The starting design is an 88-residue helical minibinder set against a TlpA family protein disulfide reductase from Alphaproteobacteria. Every structure here is a computed model, and every binding outcome is a prediction rather than a measurement.

Target: MSAPERNGADGPAVAAGDAEPLDPALASGAVSAFVVKETPAPVPEISFKDAEGGPRTLKDWRGRVVLLNLWATWCAPCREEMPALAKLQKELGGEDFEVVAVSIDREGGKVAGPFLEEVGATNLALYQDPSTKILNALMAPGLPTTLLIDRQGHELGRLMGPAVWDSQEAKALVSAVIADGKTAE

Starting binder: MSLEELRERARRRLKEIDPDQEDEVIDGLAEALVEFVREFRKRGNPAILAGFAGSLNVDPGDPHRLGIKEFFLKVLKEEYEEWLRRRQ

Modelled complex:
């Protein structure tokens, strides 16, 4: 066990591993496509807007676990999973957790808001990024894409594609992060 | 194909699809594909491929995103065919 040798390429240490990685066994059943990051890392800076057009960043959620969902009204599987996201928010949402569903519709809340009403998901706050820059910032190739983010803003993993977010497996996955963050406070 | 070969293939193809895109974004998209393929190969679960294919819904008015989608779907098909071959 020799110490690793590093030549002059050692820059400042990036503390990307402040958070412990999730147990990969949590990516099971209805969330089996969830890819656990081996080294949790800070989510890159992103900007989006609330329903009133007010600017938002993930710093607004420090202290809370976030399930960040990227969607659009033209995305059929996004539409199909939205009721389950709303139920997850109803069951687990609060001071410790929020489902943050950000529409990338270029028409913004004009189309995204009526859709949430149509599917009975009005307990989800309306967030929007009509610029669509959030896709590249999060390196998301398409929709839906959902990131699980801890209380300090580290991405713990992501699920690319739809999921039944009110399934027992999805709730177990999210609840594990909620519980772990409380002990780390 | 090794994951390193896939990464270089993806970087090359993504740059061809969108030559004006920033290298950081190209690298990140290529890495997202590689990480996903690595996870699929590790777990051997075709539902993982179906989920990723389902995430490739893109703005139909954006030809760069359509090209990315077509390339990613091609890779996923190759991975599925390889998975099937190994089951024999």
């Amino acid at each position: 066990m020799s110490a690793p040798e590093r030549n002059g390429a050692d820059g400042p240490a990036v503390a990307a591993g402040d958070a412990e990685p999730l147990d990969p066994a949590l990516a099971s059943g209805a969330v089996s496509a969830f890819v656990v990051k081996e080294t949790p890392a800070p989510v890159p800076e992103i900007s989006f807007k609330d329903a009133e057009g007010g600017p938002r960043t993930l710093k607004d959620w420090r202290g809370r676990v976030v399930l960040l969902n990227l969607w659009a009204t033209w995305c059929a599987p996004c539409r199909e999973e939205m009721p389950a996201l709303a139920k997850l928010q109803k069951e687990l949402g609060g001071e410790d957790f929020e489902v943050v569903a950000v529409s990338i519709d270029r028409e913004g809340g004009k189309v995204a808001g009526p859709f949430l009403e149509e599917v009975g998901a009005t307990n989800l706050a309306l967030y929007q990024d009509p610029s669509t820059k959030i896709l590249n910032a999060l390196m998301a190739p398409g929709l839906p894409t959902t990131l699980l983010i801890d209380r300090q803003g580290h991405e713990l993993g992501r699920l690319m594609g739809p999921a039944v977010w009110d399934s027992q497996e999805a709730k177990a996955l999210v609840s594990a992060v909620i519980a772990d963050g409380k002990t780390a406070e | 194909m090794s994951l390193e070969e896939l990464r270089e293939r993806a970087r090359r193809r993504l740059k061809e699809i969108d030559p004006d895109q920033e290298d950081e974004v190209i690298d990140g998209l290529a890495e997202a594909l590689v990480e996903f393929v690595r996870e699929f190969r590790k777990r051997g679960n075709p539902a993982i491929l179906a989920g990723f294919a389902g995430s490739l819904n893109v703005d139909p008015g954006d030809p760069h995103r359509l090209g990315i989608k077509e390339f990613f779907l091609k890779v996923l098909k190759e991975e599925y065919e390889e998975w099937l071959r190994r089951r024999q």

The binder's second helix lies across the target's Val35, Met160, Met139 and Pro141. At the end of its third helix and in the following loop, Ser55 and Asn57 make main-chain hydrogen bonds with target Leu143. From the fourth helix, Arg65 and Phe72 reach the target loop around Pro141. This design is our first baseline, and each variant is built on the baseline of the moment.

## Positions 43 and 57

With lysine in place of Arg43 and arginine in place of Asn57, the predicted complex is about as tight as before. Lys43 still hydrogen-bonds to the backbone of target Ala27 and Ser32, though not Phe34. Arg57 stays against target Cys75 and Pro77 and keeps the main-chain bond to Leu143, losing the side-chain one. Neither substitution is kept.

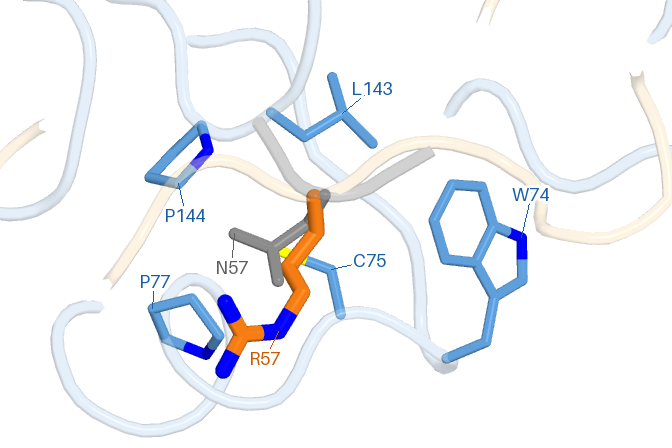
Arginine (orange) in place of Asn57 (gray), with target Cys75, Pro77 and Leu143 in blue. Here and below, any dashes link polar atoms that lie close in one sampled model; the text follows the consensus of the predictions, so the two can differ.

## Positions 55 and 57

Against the baseline, leucines in place of Ser55 and Asn57 are predicted to make a far poorer binder. Both original residues are small, polar and bonded to target Leu143, so bulky hydrophobes may fit badly here. The model cannot place this binder reliably, however, leaving no new contacts to interpret. The baseline stands.

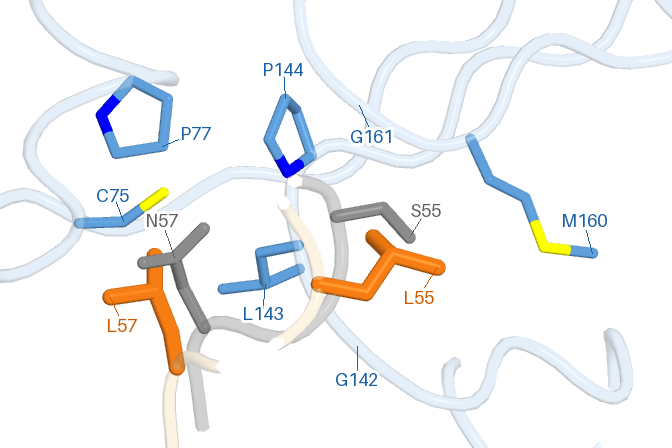
Leucines in place of Ser55 and Asn57, with target Cys75, Pro77, Leu143 and Met160.

## Position 54

Carrying leucine in place of Gly54, the binder is expected to hold about as well as the baseline. The glycine, in the third helix, only grazes the target near Pro144 and Pro162, while leucine rests against Pro162. There seems to be room for a side chain but little reward, and glycine stays.

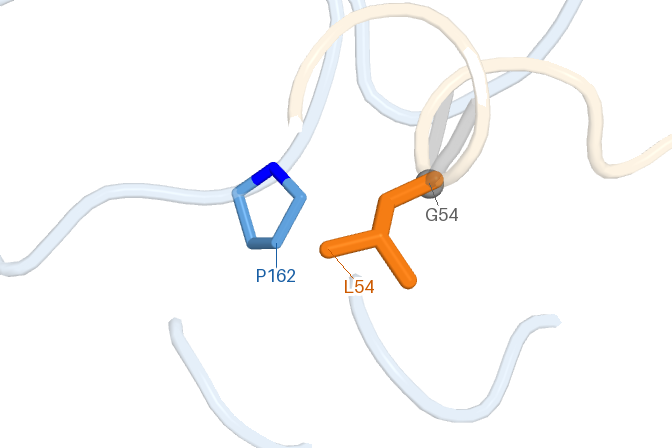
Leucine in place of Gly54, with target Pro162.

## Position 36

When tyrosine is introduced in place of Phe36, the modelled complex is tighter. The ring, on the second helix, still lies against target Val35 and Met160, and its new hydroxyl hydrogen-bonds to the backbone of target Ala33 and Met160. The gain probably comes from satisfying main-chain polar groups without giving up hydrophobic packing. Tyr36 joins the baseline.

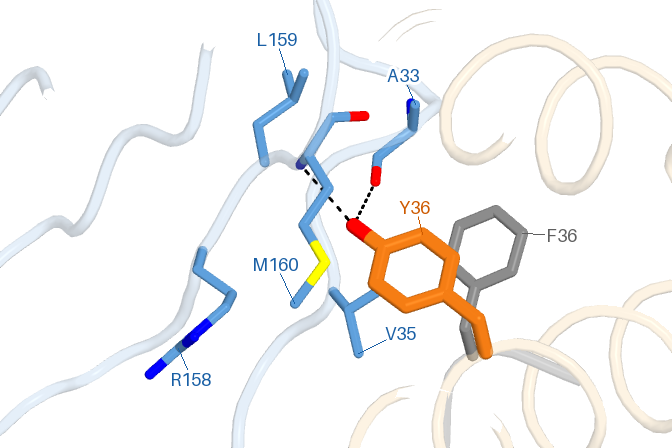
Tyrosine in place of Phe36, with target Ala33, Val35 and Met160.

## Positions 65 and 72

Proline in place of Arg65 and isoleucine in place of Phe72 are predicted to leave binding about unchanged. Proline gives up the arginine's contact with target Leu135 and its hydrogen bonds to Asn136, Ala140 and Pro141, while Ile72 still meets target Pro141. Binder Asn57 also loses contacts, but Ser55 settles against target Gly142 and Leu143, and binder Arg38 pairs with target Glu38. These shifts may offset one another. The variant is set aside.

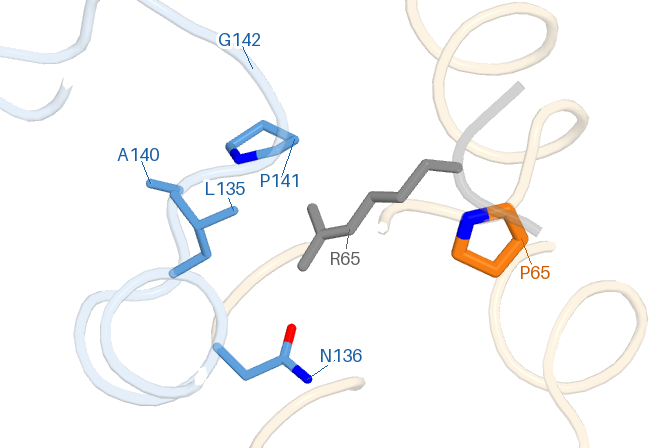
Proline in place of Arg65, with target Leu135, Asn136, Ala140 and Pro141.

## Positions 42 and 55

With leucine in place of Lys42 and arginine in place of Ser55, the binder is expected to be far weaker. Leucine cannot keep the lysine's salt bridge to target Glu38. Arg55 lies against target Pro162, abandoning the serine's bond to Leu143 and contact with Met160, and binder Asn57 loses its side-chain bond to that same leucine. Arginine may be too large here, though either substitution could be responsible. Both are dropped.

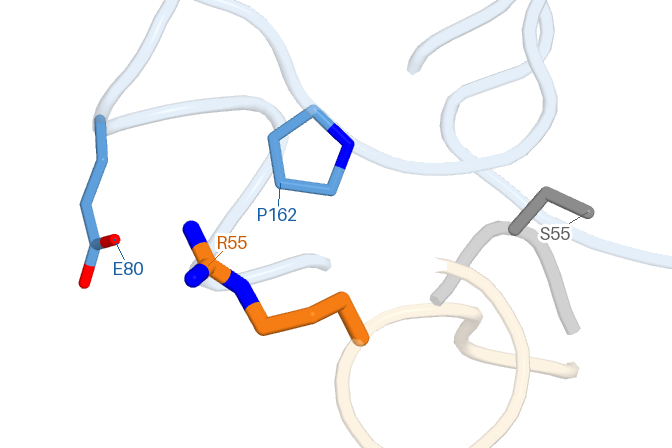
Arginine in place of Ser55, with the old binder laid onto the new pose, and target Glu80 and Pro162.

## Positions 29 and 69

When tryptophan goes in place of Leu29 and arginine in place of Lys69, the computed complex is tighter. Trp29, on the second helix, covers target Met139 and Pro141 as leucine did, and binder Ala32 and Tyr36 gain contact with target Met160 and Ala33, respectively. Neither residue at position 69 engages the target consistently. The broad indole is thus the likelier cause, although it is not tested alone. Both substitutions enter the baseline.

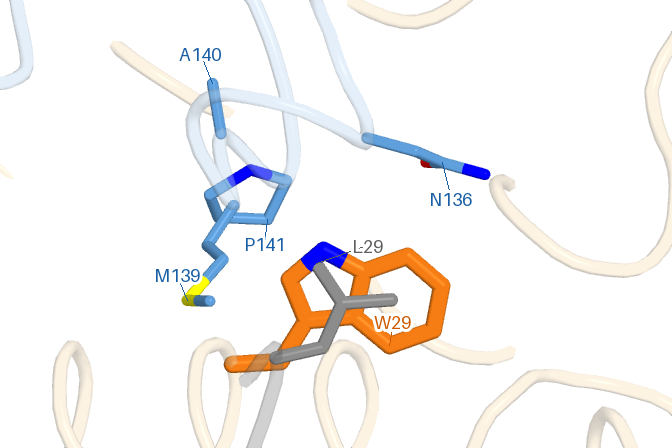
Tryptophan in place of Leu29, with target Met139 and Pro141.

## Positions 39 and 55

Against this baseline, aspartate in place of Glu39 and methionine in place of Ser55 are predicted to weaken binding greatly. Asp39 retains the contact with target Val35. Met55 spreads over target Pro141, Gly142, Leu143 and Met160 but loses the main-chain bond to Leu143, and binder Val25, Ala32 and Tyr36 each lose an interaction. Bulk at position 55 may be levering the second helix out of its seat. Neither change is retained.

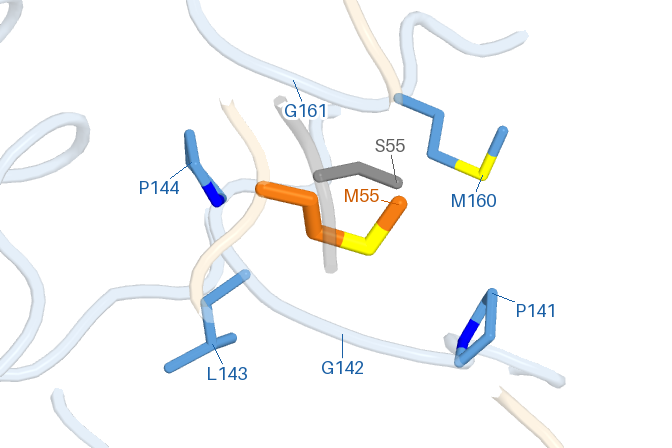
Methionine in place of Ser55, with target Pro141, Gly142, Leu143 and Met160.

## Positions 35 and 38

Carrying glutamine in place of Glu35 and tyrosine in place of Arg38, the binder has much the same predicted affinity. Gln35 sits more fully against target Val35, while Tyr38 forfeits the salt bridge to target Glu38 and finds no lasting partner. Either the effects cancel or this side of the second helix matters little. The baseline is unchanged.

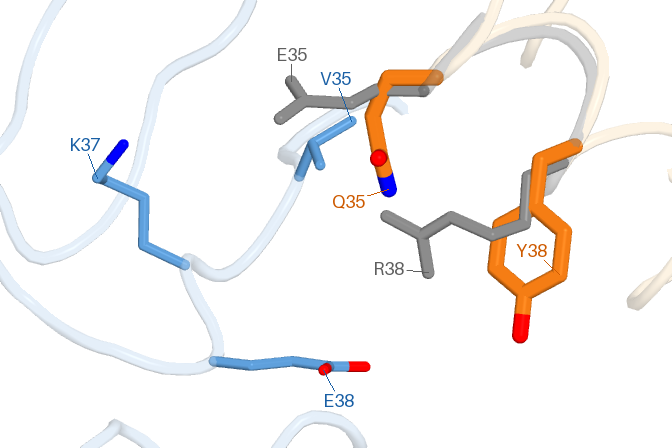
Glutamine in place of Glu35 and tyrosine in place of Arg38, with target Val35, Lys37 and Glu38.

## Positions 24 and 43

With arginine in place of Glu24 and phenylalanine in place of Arg43, the modelled complex is weaker. Position 24 trades contact with target Met139 for a hydrogen bond to the backbone of Ala137. At the helix's other end, Phe43 has no side-chain donor for the backbone of target Ala27 and Ser32. That loss is a plausible cause, though not an isolated one, and the pair is dropped.

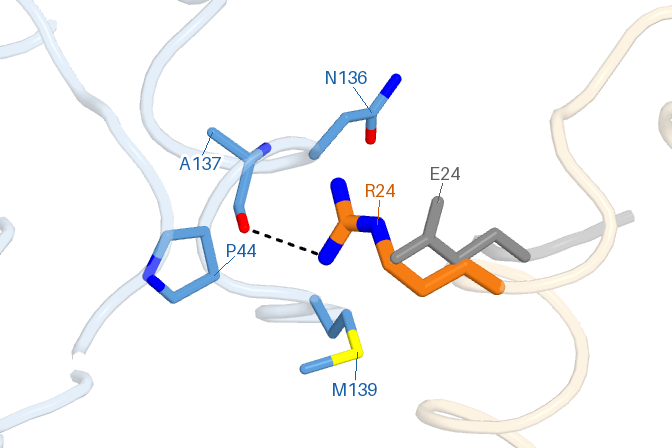
Arginine in place of Glu24, with target Asn136, Ala137 and Met139.

## Positions 36 and 47

Threonine in place of Tyr36 and lysine in place of Ala47 are predicted to give a far poorer binder. Threonine only skims target Met160, losing the tyrosine's hydrogen bonds and its packing against Ala33 and Val35. Position 47, on the third helix, remains at the fringe of the interface. The missing ring is the more likely explanation, and neither substitution is kept.

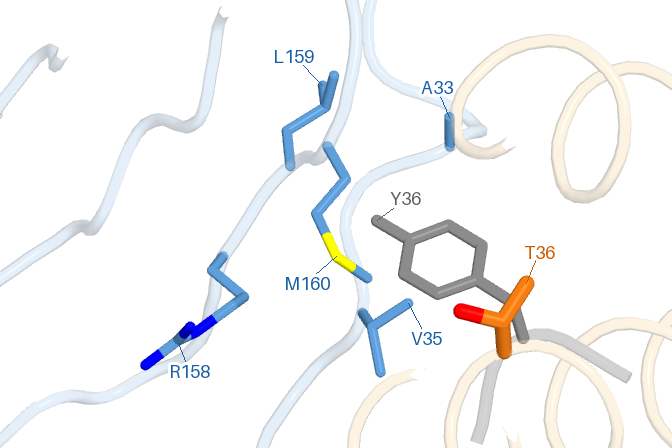
Threonine in place of Tyr36, with target Ala33, Val35 and Met160.

## Position 57

Carrying only leucine in place of Asn57, the binder is expected to be much weaker than the baseline. Leucine moves to target Trp74, leaving Cys75 and Pro77 and losing all hydrogen bonding to Leu143. Binder Arg65 also lets go of target Asn136. Since arginine was tolerated earlier, the trouble probably lies in leucine's nonpolar, branched side chain more than its size. Asn57 stays.

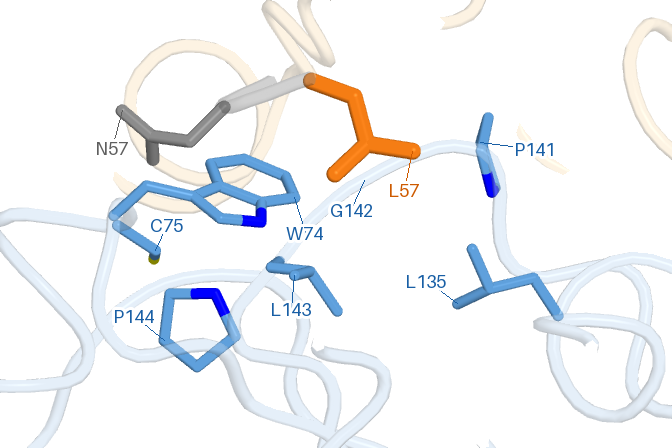
Leucine in place of Asn57, with target Trp74, Cys75 and Leu143.

## Position 72

When isoleucine alone is put in place of Phe72, the predicted complex is far weaker. Both side chains touch target Pro141, and the only contact lost is between binder Tyr36 and target Ala33, which hardly explains the drop. The same substitution was tolerated alongside Pro65, before Trp29 and Arg69 arrived, so its effect seems to depend on its surroundings. Phe72 is retained.

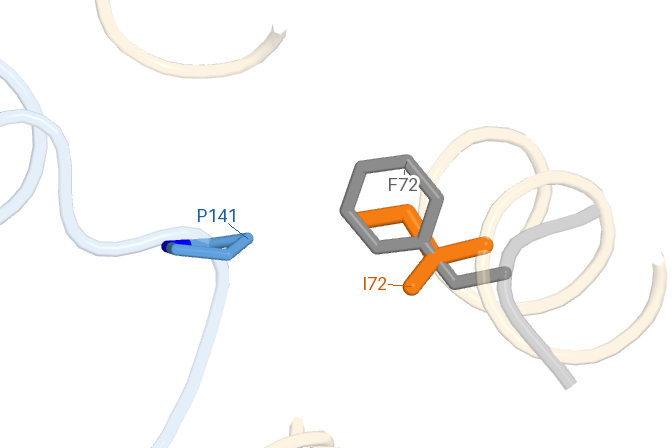
Isoleucine in place of Phe72, with target Pro141.

## Position 25

Against the baseline, glutamate in place of Val25 is predicted to bind far less well. Valine sits against target Asn136, whereas glutamate only brushes Asn136 and Met139. Further along the helix, binder Ala32 loses target Met160 and Tyr36 loses target Ala33. A charge without a partner may be unsettling the whole helix, and the valine remains.

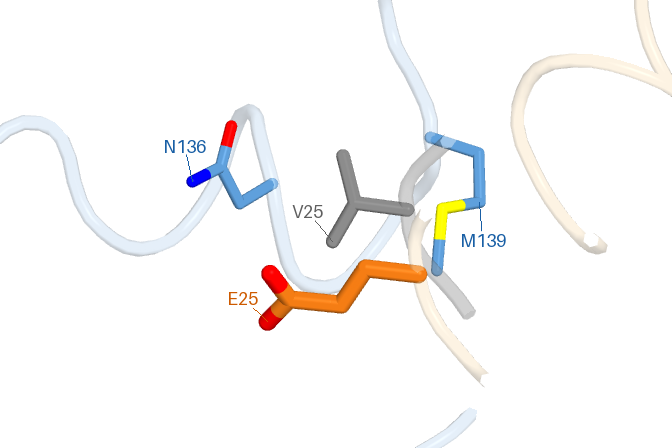
Glutamate in place of Val25, with target Asn136 and Met139.

## Positions 21 and 65

With alanine in place of Gln21 and tyrosine in place of Arg65, the binder is expected to be much weaker. Gln21, in a loop, had only a glancing contact with target Asn136 to lose. Tyr65 just reaches target Pro141 and replaces none of the arginine's hydrogen bonds, while binder Trp29 comes off target Met139. The proline variant lost those bonds without a net penalty, so accommodating the ring may be part of the problem. Both changes are discarded.

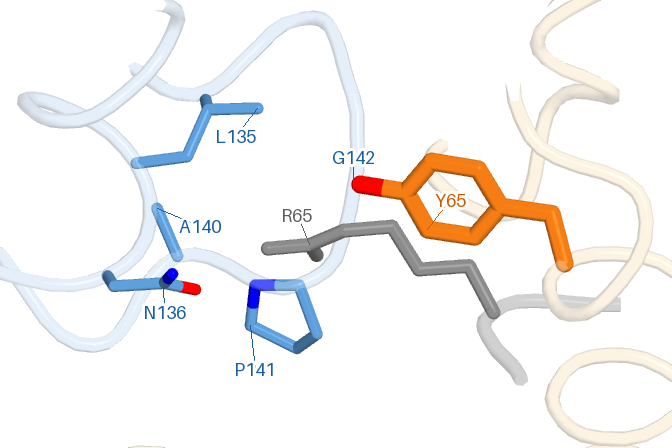
Tyrosine in place of Arg65, with target Leu135, Asn136 and Pro141.

## Positions 32 and 51

When asparagine is introduced in place of Ala32 and serine in place of Gly51, the computed complex is tighter. Asn32 keeps the contact with target Met160 and adds a hydrogen bond to the backbone of Met139. On the third helix, where glycine scarcely met the target, Ser51 bonds to the backbone of Met160. Binder Glu35 also gains a salt bridge to target Lys37. Either small polar residue could account for the gain, and both are carried forward.

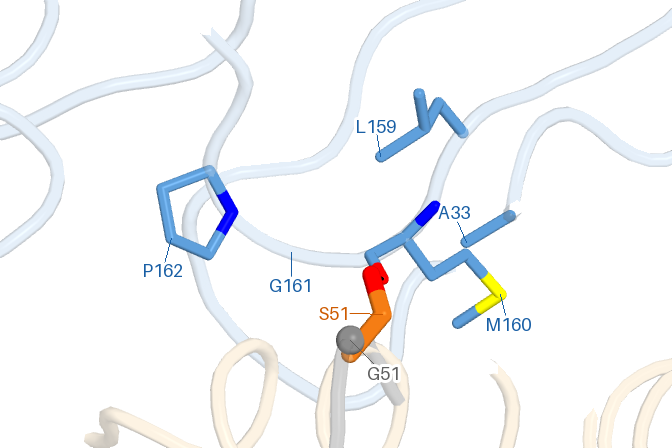
Serine in place of Gly51, with target Ala33, Met160, Gly161 and Pro162.

## Positions 38 and 57

Glutamate in place of Arg38 and histidine in place of Asn57 are predicted to leave affinity about where it is. The new glutamate brings a like charge near target Glu38, which the arginine was hardly engaging. His57, like arginine before it, keeps target Cys75 and Pro77 and the main-chain bond to Leu143, suggesting that asparagine's side-chain bond is dispensable. The baseline stays.

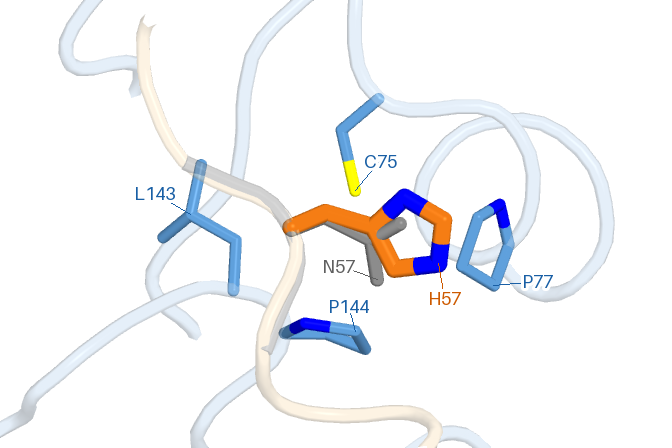
Histidine in place of Asn57, with target Cys75, Pro77 and Leu143.

## The resulting design

The best design carries Trp29, Asn32, Tyr36, Ser51 and Arg69. It is predicted to bind far better than the start, and its interface is modelled with confidence.

Final binder: MSLEELRERARRRLKEIDPDQEDEVIDGWAENLVEYVREFRKRGNPAILASFAGSLNVDPGDPHRLGIREFFLKVLKEEYEEWLRRRQ

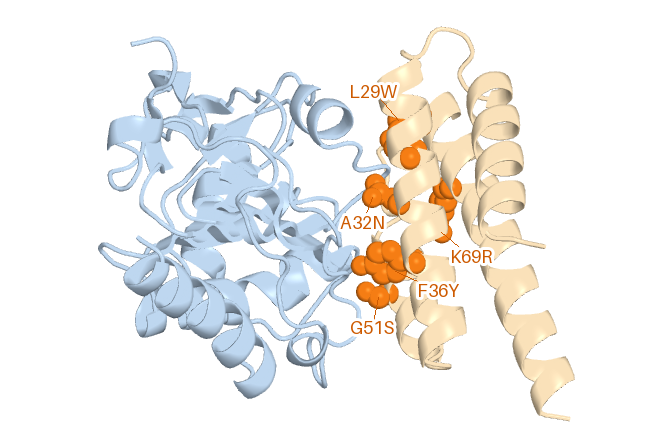
The final complex, with the target pale blue, the binder pale orange and side chains that differ from the start as orange spheres.

The predictions favor a binder that covers the target's Val35, Met139, Pro141 and Met160 while hydrogen-bonding to the backbone around them. On the binder, that means tyrosine at 36, which does both, large aromatic rings at 29 and 72, and a compact hydrophobe at 25. Small polar side chains at 32 and 51 are favored as a pair, and a long donor such as arginine or lysine suits 43. Next to target Leu143, the models prefer serine at binder position 55 and a polar residue at 57. Arginine suits 65, though it is not indispensable, and positions 35, 38 and 54 appear permissive.

The predictions argue against leucine at 57, glutamate at 25 and, in the later baseline, isoleucine at 72. From paired substitutions only, they also disfavor bulk at 55, a short side chain at 36, and aromatic rings at 43 or 65.